# Designing a minibinder against a DUF3224 domain-containing protein

The target was a DUF3224 domain-containing protein from Pseudomonadota.

Target sequence: MRNLIFVASLLMLFPIQTAFAEGHPTITVPSEFFSIKGEMTNLELTDDGGVITASGIAGKYGKVFVTYNMRTNPNSKTQGSFTGRGMGIDDSGNREFATRAGVWSREGTTLTFHALDDLTDGSQYLCKSVLNLSSGEWKMTFYPM

Starting binder sequence: SRFRLPADATESDRRAAARLFRRRLRRRLRRRVRELREEGSEESADLVELIEAFMNSPNFDEAADDMFGFGFWFPDDEPVEIIAGRVRRLRR

Folding the sequences together gives this model.
Amino acid sequence: MRNLIFVASLLMLFPIQTAFAEGHPTITVPSEFFSIKGEMTNLELTDDGGVITASGIAGKYGKVFVTYNMRTNPNSKTQGSFTGRGMGIDDSGNREFATRAGVWSREGTTLTFHALDDLTDGSQYLCKSVLNLSSGEWKMTFYPM
Amino acid sequence: SRFRLPADATESDRRAAARLFRRRLRRRLRRRVRELREEGSEESADLVELIEAFMNSPNFDEAADDMFGFGFWFPDDEPVEIIAGRVRRLRR
């Protein structure tokens, strides 16, 4: 399970073929799912949870930044809900935005997030994110709804 | 959005719409799980695990309420209208 990050890196090779399609500035990923590998860029603690920002590269969406605004379940400190936003910006400056909501859980230093992402291009994804608080490593996998 | 609330919608009306949204979300996720189990691949099994961890979380209803508050909708959902605390599908 911990080696899924390396599989995600291989999967990202498929989306990057825009150079073959003159007149197609954005290429649609043909696979059913894809992954991002990146890092946590900020952690802010709050009274009832925390805010995490992460960043990585996501194929046609380019450089991606996402947020996890976490709220802790009052009955369990190792789980809760979250809301968030996302932005991707490609090399040409084209942007896409996401509104995100889901659930989180923590086991040891590992956070896992399960969510829906609703993008401005009309795409909707089921997303799983894994973040290691100790290393700052972050991976997110997108599955079409 | 897919849920039309009148300008004078009460808190009860809003709660009814949120409950309908949660039921529709659960129904879609269960349907997706059934489809993926029929496919039977390892990739499908990973997605089933994701969906079940999400849907069965004690925090799922709060997440669904946040999605409802953002106006989240599925493209193929029929629009609905809430009148006097009752939910009515809009005719097409």
């Amino acid at each position: 399970m911990r080696n899924l990050i390396f599989v995600a890196s291989l999967l990202m090779l498929f989306p990057i073929q825009t150079a073959f399609a003159e007149g197609h500035p954005t290429i649609t990923v043909p696979s059913e799912f894809f992954s991002i590998k990146g890092e946590m860029t900020n952690l802010e603690l709050t009274d009832d949870g925390g805010v995490i920002t992460a960043s990585g590269i996501a194929g046609k969406y380019g450089k991606v930044f996402v947020t996890y605004n976490m709220r802790t379940n009052p009955n369990s400190k190792t789980q809760g809900s979250f809301t968030g936003r996302g932005m991707g910006i490609d090399d040409s400056g084209n942007r896409e935005f996401a509104t995100r909501a889901g659930v989180w859980s923590r086991e040891g230093t590992t956070l896992t997030f399960h969510a829906l992402d609703d993008l401005t291009d009309g795409s909707q994804y089921l997303c799983k994110s894994v973040l290691n608080l100790s290393s700052g490593e972050w991976k997110m996998t997108f599955y079409p709804m | 959005s897919r849920f039309r609330l009148p300008a004078d919608a009460t808190e009860s009306d809003r709660r009814a719409a949120a409950r309908l949204f949660r039921r529709r979300l659960r129904r879609r996720l269960r349907r997706r799980v059934r489809e993926l189990r029929e496919e039977g691949s390892e990739e499908s099994a990973d997605l089933v695990e994701l969906i079940e961890a999400f849907m069965n979380s004690p925090n799922f209803d709060e997440a669904a309420d946040d999605m409802f508050g953002f106006g989240f909708w599925f493209p193929d959902d029929e629009p609905v209208e809430i009148i006097a605390g009752r939910v009515r599908r809009l005719r097409r």

All structures and binding outcomes here were predicted by computer, and none was measured.

## 1. Positions 50 and 72

The first variant put tyrosine in place of the binder's Leu50 and lysine in place of Phe72. In the second helix, Leu50 had touched the target's His114, Leu126, Cys127, Lys128 and Tyr143, while Phe72, in a loop, had met target Leu116, Asp118 and Gln124.

The pair was predicted to diminish binding sharply. Tyr50 hydrogen-bonded to the target backbone at Ala115 and Cys127 but left Tyr143, and Lys72 retained only Asp118, through a salt bridge. The polar gains perhaps failed to repay the lost nonpolar contact, though either replacement could have been responsible.

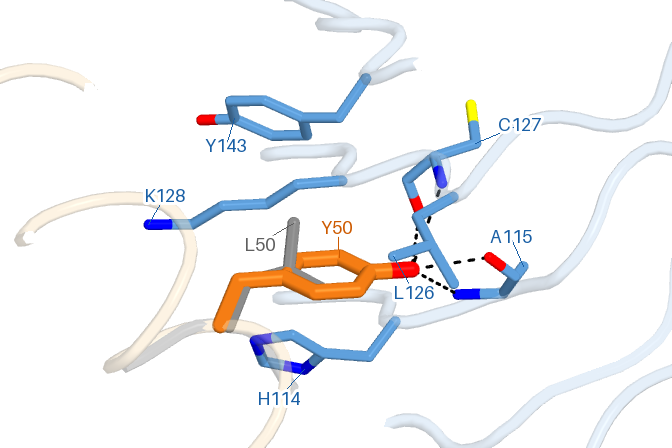
Tyrosine in place of Leu50 near target His114, Leu126 and Tyr143, with the old side chain gray, the new one orange and target residues blue. Throughout, dashed lines are the polar contacts of just the one model drawn; the text goes by what most predictions agree on, which may be fewer bonds.

## 2. Position 57

Glycine was tried in place of Ser57, a loop residue resting against the target's Val103.

By the score, this variant was far inferior to the starting design, still the incumbent. Gly57 made no lasting contact, and neighboring Pro58 lost target Gln79. Glycine's flexibility may have loosened the turn between the second and third helices.

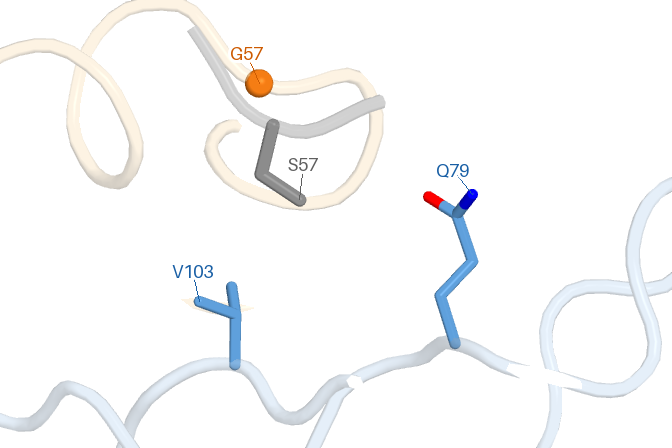
Glycine in place of Ser57, with target Gln79 and Val103.

## 3. Positions 47 and 63

This variant had aspartate in place of Leu47 and tyrosine in place of Ala63. Leu47 had lain against target Leu126 and Tyr143, and Ala63, in the third helix, against target Gly102.

Predicted binding diminished greatly, and the model could not place the binder reliably. Burying a charge at 47 or crowding a ring into 63 might explain this.

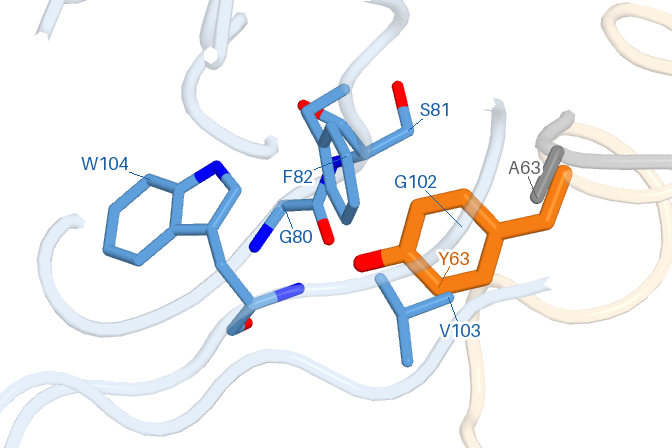
Tyrosine in place of Ala63, overlaid on the earlier design's pose, with target Ser81, Gly102 and Val103.

## 4. Position 66

Arginine went in place of Asp66, which had formed a salt bridge with the target's Arg71 and touched its Thr83.

The score was essentially unchanged, so the incumbent stayed. Arg66 sat near the like charge of target Arg71 but hydrogen-bonded to Ser81 and Thr83 and reached Phe82. Either these contacts compensated or the salt bridge had contributed little.

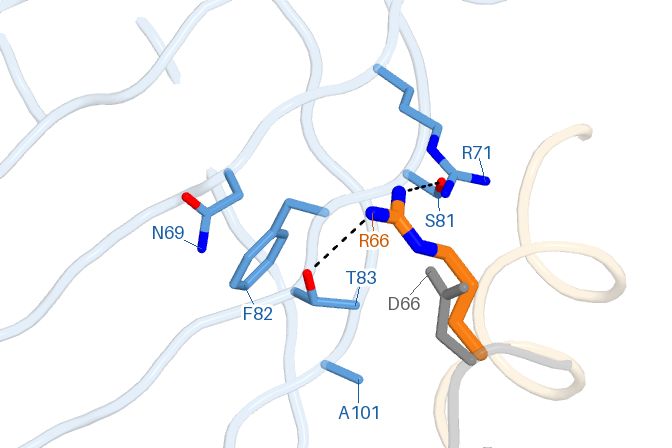
Arginine in place of Asp66, with target Arg71, Ser81 and Thr83.

## 5. Positions 25 and 74

Here isoleucine stood in place of Leu25 and asparagine in place of Phe74. From the first helix, Leu25 had only grazed target Leu116; the loop residue Phe74 had touched target Met145.

The variant roughly tied with the incumbent and was set aside. Ile25 settled against Leu116 and Asn74 came away from the target, while the binder's Arg28 and Leu29 picked up Met145. Gains and losses may have cancelled.

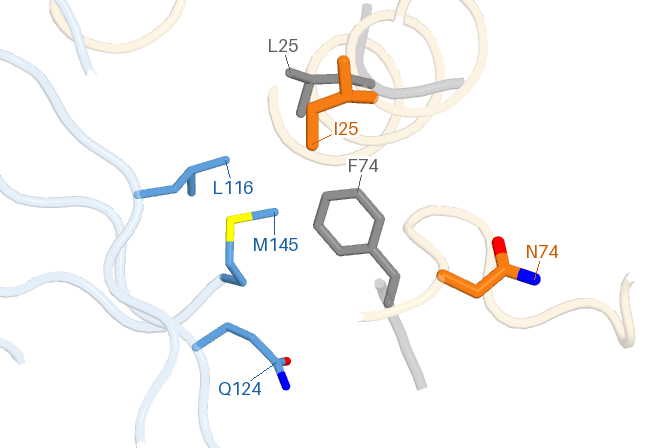
Asparagine in place of Phe74 and isoleucine in place of Leu25, with target Leu116, Gln124 and Met145.

## 6. Position 70

Threonine was placed at 70 in place of Phe70, which had covered target Thr83 and Thr99 from the third helix.

Predicted binding held level, and the incumbent remained. Thr70 touched only Thr99, suggesting that the aromatic ring was dispensable.

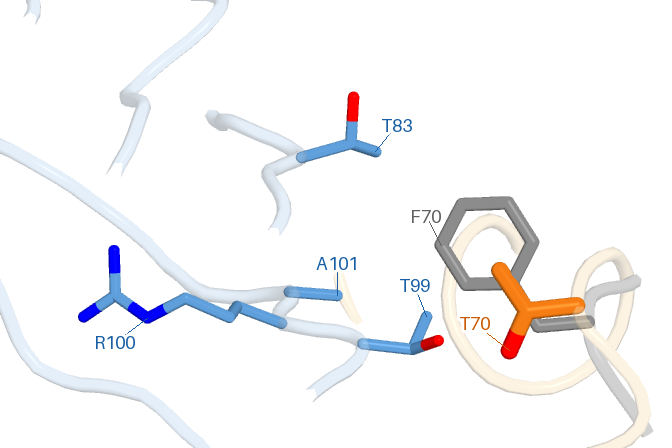
Threonine in place of Phe70, with target Thr83 and Thr99.

## 7. Positions 51 and 63

The replacements were phenylalanine in place of Ile51, which had touched target Leu126, and valine in place of Ala63, which had faced target Gly102.

This variant scored far below the incumbent. Phe51 kept Leu126 and Val63 added Ala101, but the binder shifted, and its Pro58 and Asn59 lost their contact and hydrogen bond, respectively, with target Gln79. Both enlargements of Ala63 had fared badly, hinting at a tight space, although neither was tested alone.

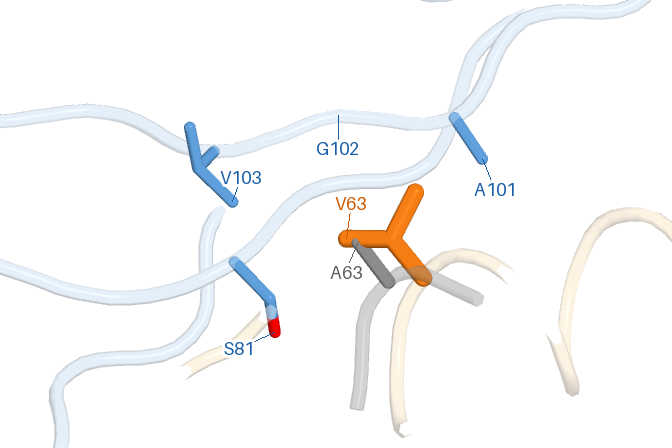
Valine in place of Ala63, with target Ala101, Gly102 and Val103.

## 8. Position 50

Threonine was introduced in place of Leu50, whose contacts had stretched from target His114 to Tyr143.

The score hardly moved, leaving the incumbent in place. Thr50 retained only Leu126, which the binder's Phe54 now also reached. Leucine's broad contact was apparently not essential.

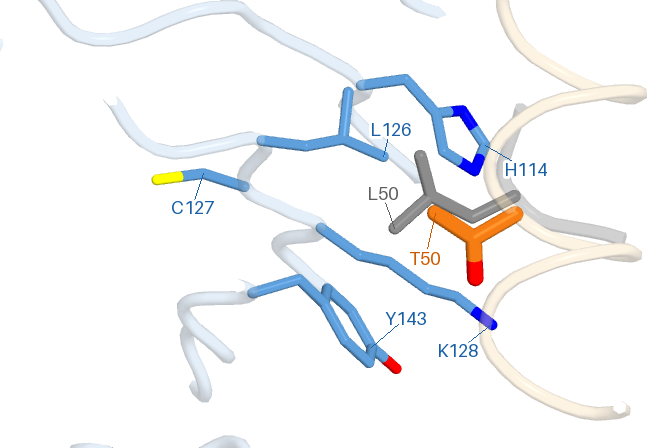
Threonine in place of Leu50, with target His114, Leu126 and Tyr143.

## 9. Position 43

The next variant carried aspartate in place of Glu43, a second-helix residue beside the target's Phe33.

It was neither superior nor inferior, and was dropped. Asp43 preserved both the charge and the contact, so side-chain length seemed to matter little.

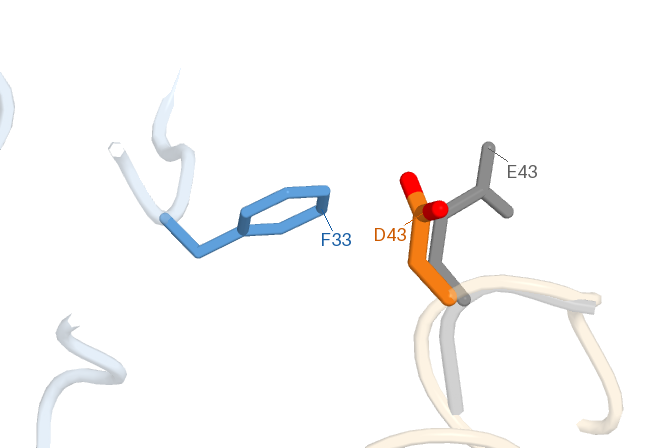
Aspartate in place of Glu43, with target Phe33.

## 10. Position 58

Tyrosine went in place of Pro58, the loop residue adjoining target Gln79.

This replacement was predicted to diminish binding severely. Tyr58 still touched Gln79, but the binder's Asn59 no longer hydrogen-bonded to it. Proline's rigid ring had probably helped position the start of the third helix.

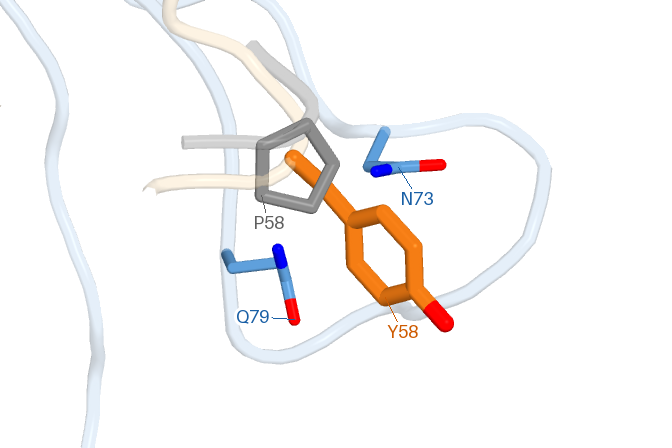
Tyrosine in place of Pro58, with target Asn73 and Gln79.

## 11. Positions 58 and 59

Asparagine in place of Pro58 was combined with tyrosine in place of Asn59. Pro58 had touched target Gln79, while Asn59 had hydrogen-bonded to target Asn73 and Gln79 and lain against Gly80, Ser81 and Val103.

The combination was markedly inferior by the score. Asn58 scarcely reached Gln79, and Tyr59 kept the Asn73 bond but lost the Gln79 bond, Ser81 and Val103. Losing proline might alone have sufficed, so the cost of Tyr59 remained uncertain.

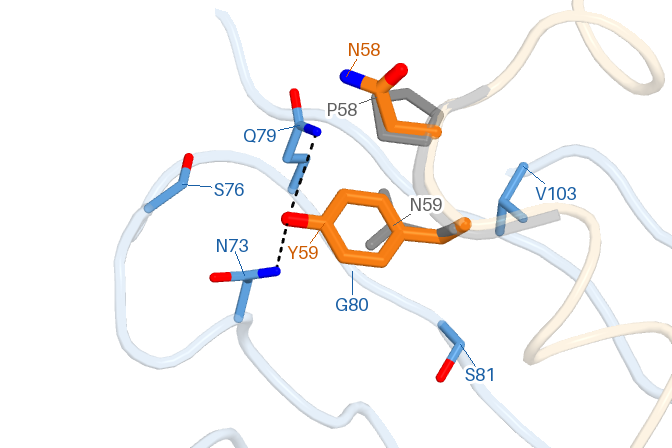
Tyrosine in place of Asn59 and asparagine in place of Pro58, with target Asn73, Gln79 and Val103.

## 12. Position 67

Valine was tested in place of Met67, which had met target Ala101 and Leu116 from the third helix.

Predicted binding was about the same, and the incumbent stood. Val67 kept both contacts, so a shorter hydrophobic side chain appeared sufficient.

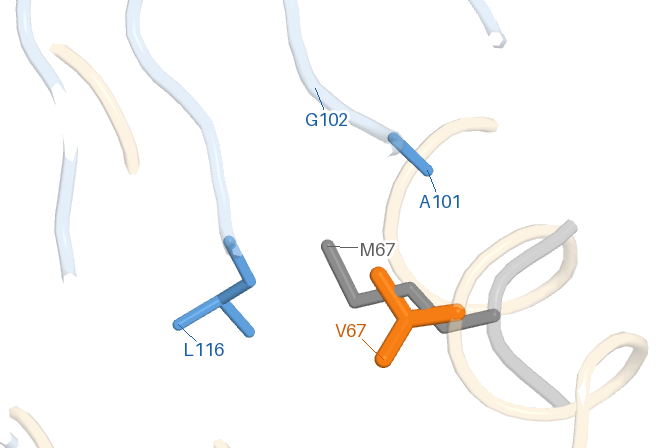
Valine in place of Met67, with target Ala101 and Leu116.

## 13. Position 70

This variant had leucine in place of Phe70, the residue over target Thr83 and Thr99.

The replacement was predicted to boost binding, and the variant became the incumbent. Leu70 kept both threonines, while the binder's Phe72 gained target Thr99 and Arg100 and its Phe54 gained Ala115. Leucine may have been small enough to let Phe72 settle closer, yet long enough to reach Thr83, which threonine had not.

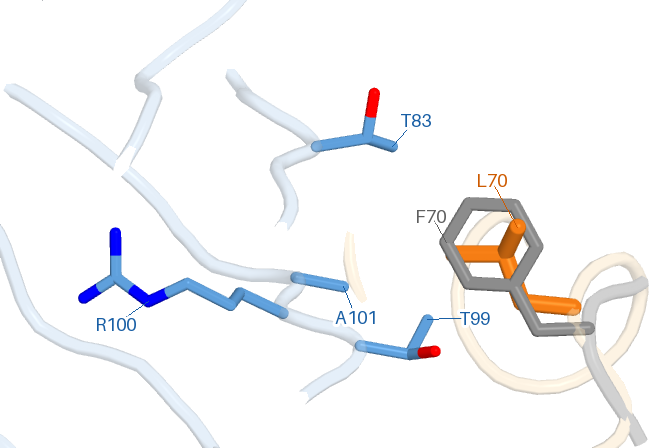
Leucine in place of Phe70, with target Thr83, Thr99 and Arg100.

## 14. Position 47

On the Leu70 background, valine went in place of Leu47, which had touched target Leu126 and Tyr143.

The variant scored on a par with the incumbent and was not retained. Val47 kept only Tyr143. A smaller nonpolar residue thus seemed tolerable here.

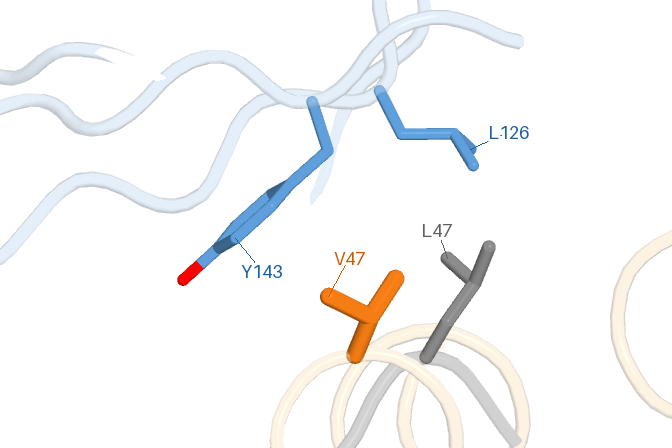
Valine in place of Leu47, with target Leu126 and Tyr143.

## 15. Position 73

Histidine was put in place of Trp73, a loop residue whose backbone hydrogen-bonded to target Gln124.

No appreciable change in binding was predicted, and tryptophan stayed. His73 made the same bond, as expected for a contact that needed no particular side chain.

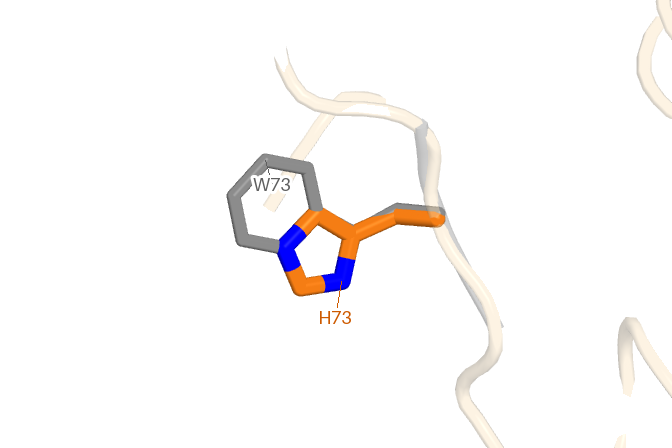
Histidine in place of Trp73, with no target residue near enough to draw.

## 16. Positions 46 and 54

The second helix received glutamate in place of Asp46 and leucine in place of Phe54. Asp46 had just brushed target Tyr143; Phe54 had covered target Gly102, Val103, His114 and Ala115.

The score showed no real difference, and neither replacement was kept. Glu46 hydrogen-bonded to Tyr143, whereas Leu54 held only Val103 and His114. The new bond may have offset the reduced coverage.

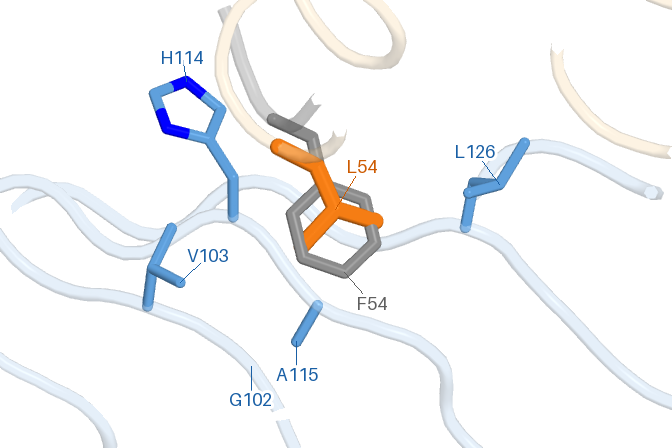
Leucine in place of Phe54, with target Gly102, Val103, His114 and Ala115.

## 17. Positions 3 and 66

Isoleucine in place of Phe3 accompanied asparagine in place of Asp66. Phe3, in a loop, had made no persistent target contact, while Asp66 had paired with target Arg71 and touched Thr83.

This variant was superior by the score, and both replacements entered the incumbent. Ile3 stayed off the target, and Asn66 kept Thr83 without the salt bridge. The binder's Glu62 lay more closely against Arg71, and its Phe72 gained Ala101. Removing one of two neighboring acids may have helped, but the gain could not be assigned to either replacement.

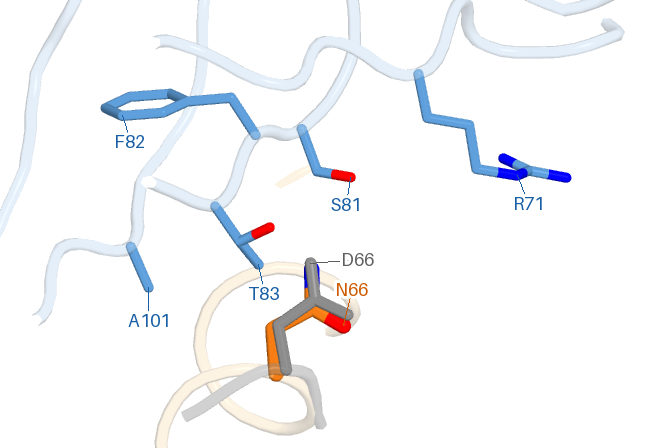
Asparagine in place of Asp66, with target Arg71 and Thr83.

## 18. Positions 62 and 74

This variant placed tyrosine in place of Glu62 and glutamine in place of Phe74. Glu62 had formed a salt bridge with target Arg71 and a hydrogen bond with Ser81; Phe74 had touched target Leu116, Gln124 and Met145.

Together they were predicted to diminish binding, and the incumbent was kept. Tyr62 touched only target Pro74, and Gln74 lost its hold on the target. Since an amide at binder position 74 had been tolerated earlier, losing Glu62 was the likelier cause, though the backgrounds differed.

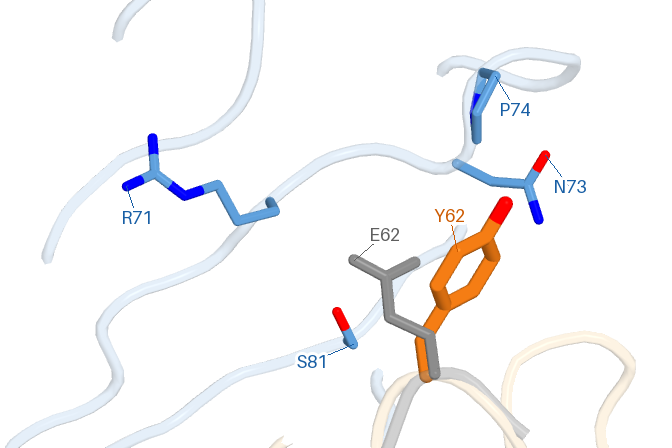
Tyrosine in place of Glu62, with target Arg71, Pro74 and Ser81.

## 19. Position 35

Arginine was tried in place of Glu35, a first-helix residue with no stable target contact.

The score remained much the same, as did the incumbent. Arg35 also stayed clear of the target, which probably explained why reversing the charge mattered little.

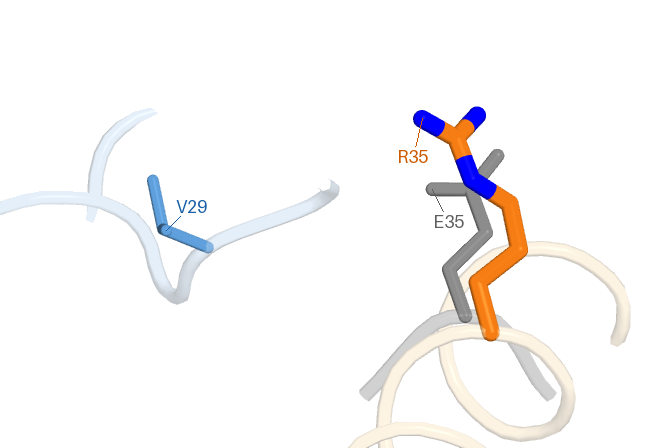
Arginine in place of Glu35, with target Val29.

## What the predictions favored

The best design carried isoleucine in place of Phe3, asparagine in place of Asp66 and leucine in place of Phe70. It was superior to the start by the score, with a confidently modelled interface.

Final binder sequence: SRIRLPADATESDRRAAARLFRRRLRRRLRRRVRELREEGSEESADLVELIEAFMNSPNFDEAADNMFGLGFWFPDDEPVEIIAGRVRRLRR

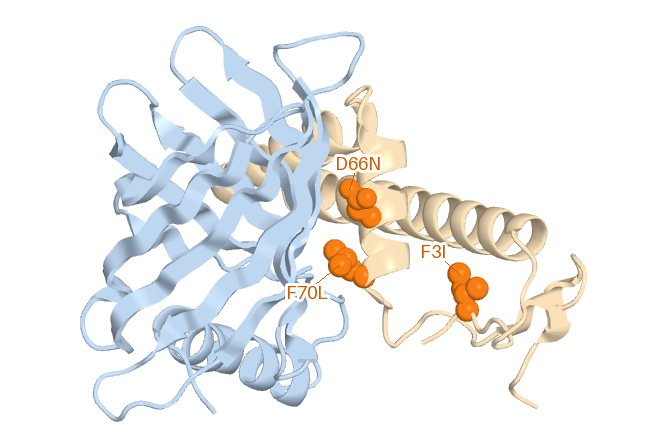
The final complex, with the target pale blue, the binder pale orange and side chains that differ from the start as orange spheres.

The predictions favored nonpolar coverage of the target's strands. Binder Leu47, Leu50, Ile51 and Phe54 covered the region around target His114, Leu126 and Tyr143, while Met67, Leu70 and Phe72 covered that around Thr99, Ala101 and Leu116. Smaller side chains were tolerated at 47, 50, 54 and 67, and leucine outperformed both phenylalanine and threonine at 70.

They also favored keeping the binder's Ser57 and Pro58 turn, Asn59 hydrogen-bonding to target Asn73 and Gln79, a small residue at 63 opposite target Gly102, and Glu62 facing target Arg71 and Ser81. Binder position 66 needed no acid, and 35, 43 and 73 accepted the replacements tried.

The clearest changes to avoid were glycine at 57 and loss of Pro58. On the weaker evidence of paired replacements, the predictions also disfavored added bulk at 50, 51, 59 or 63, charge at 47 or 72, and loss of Glu62.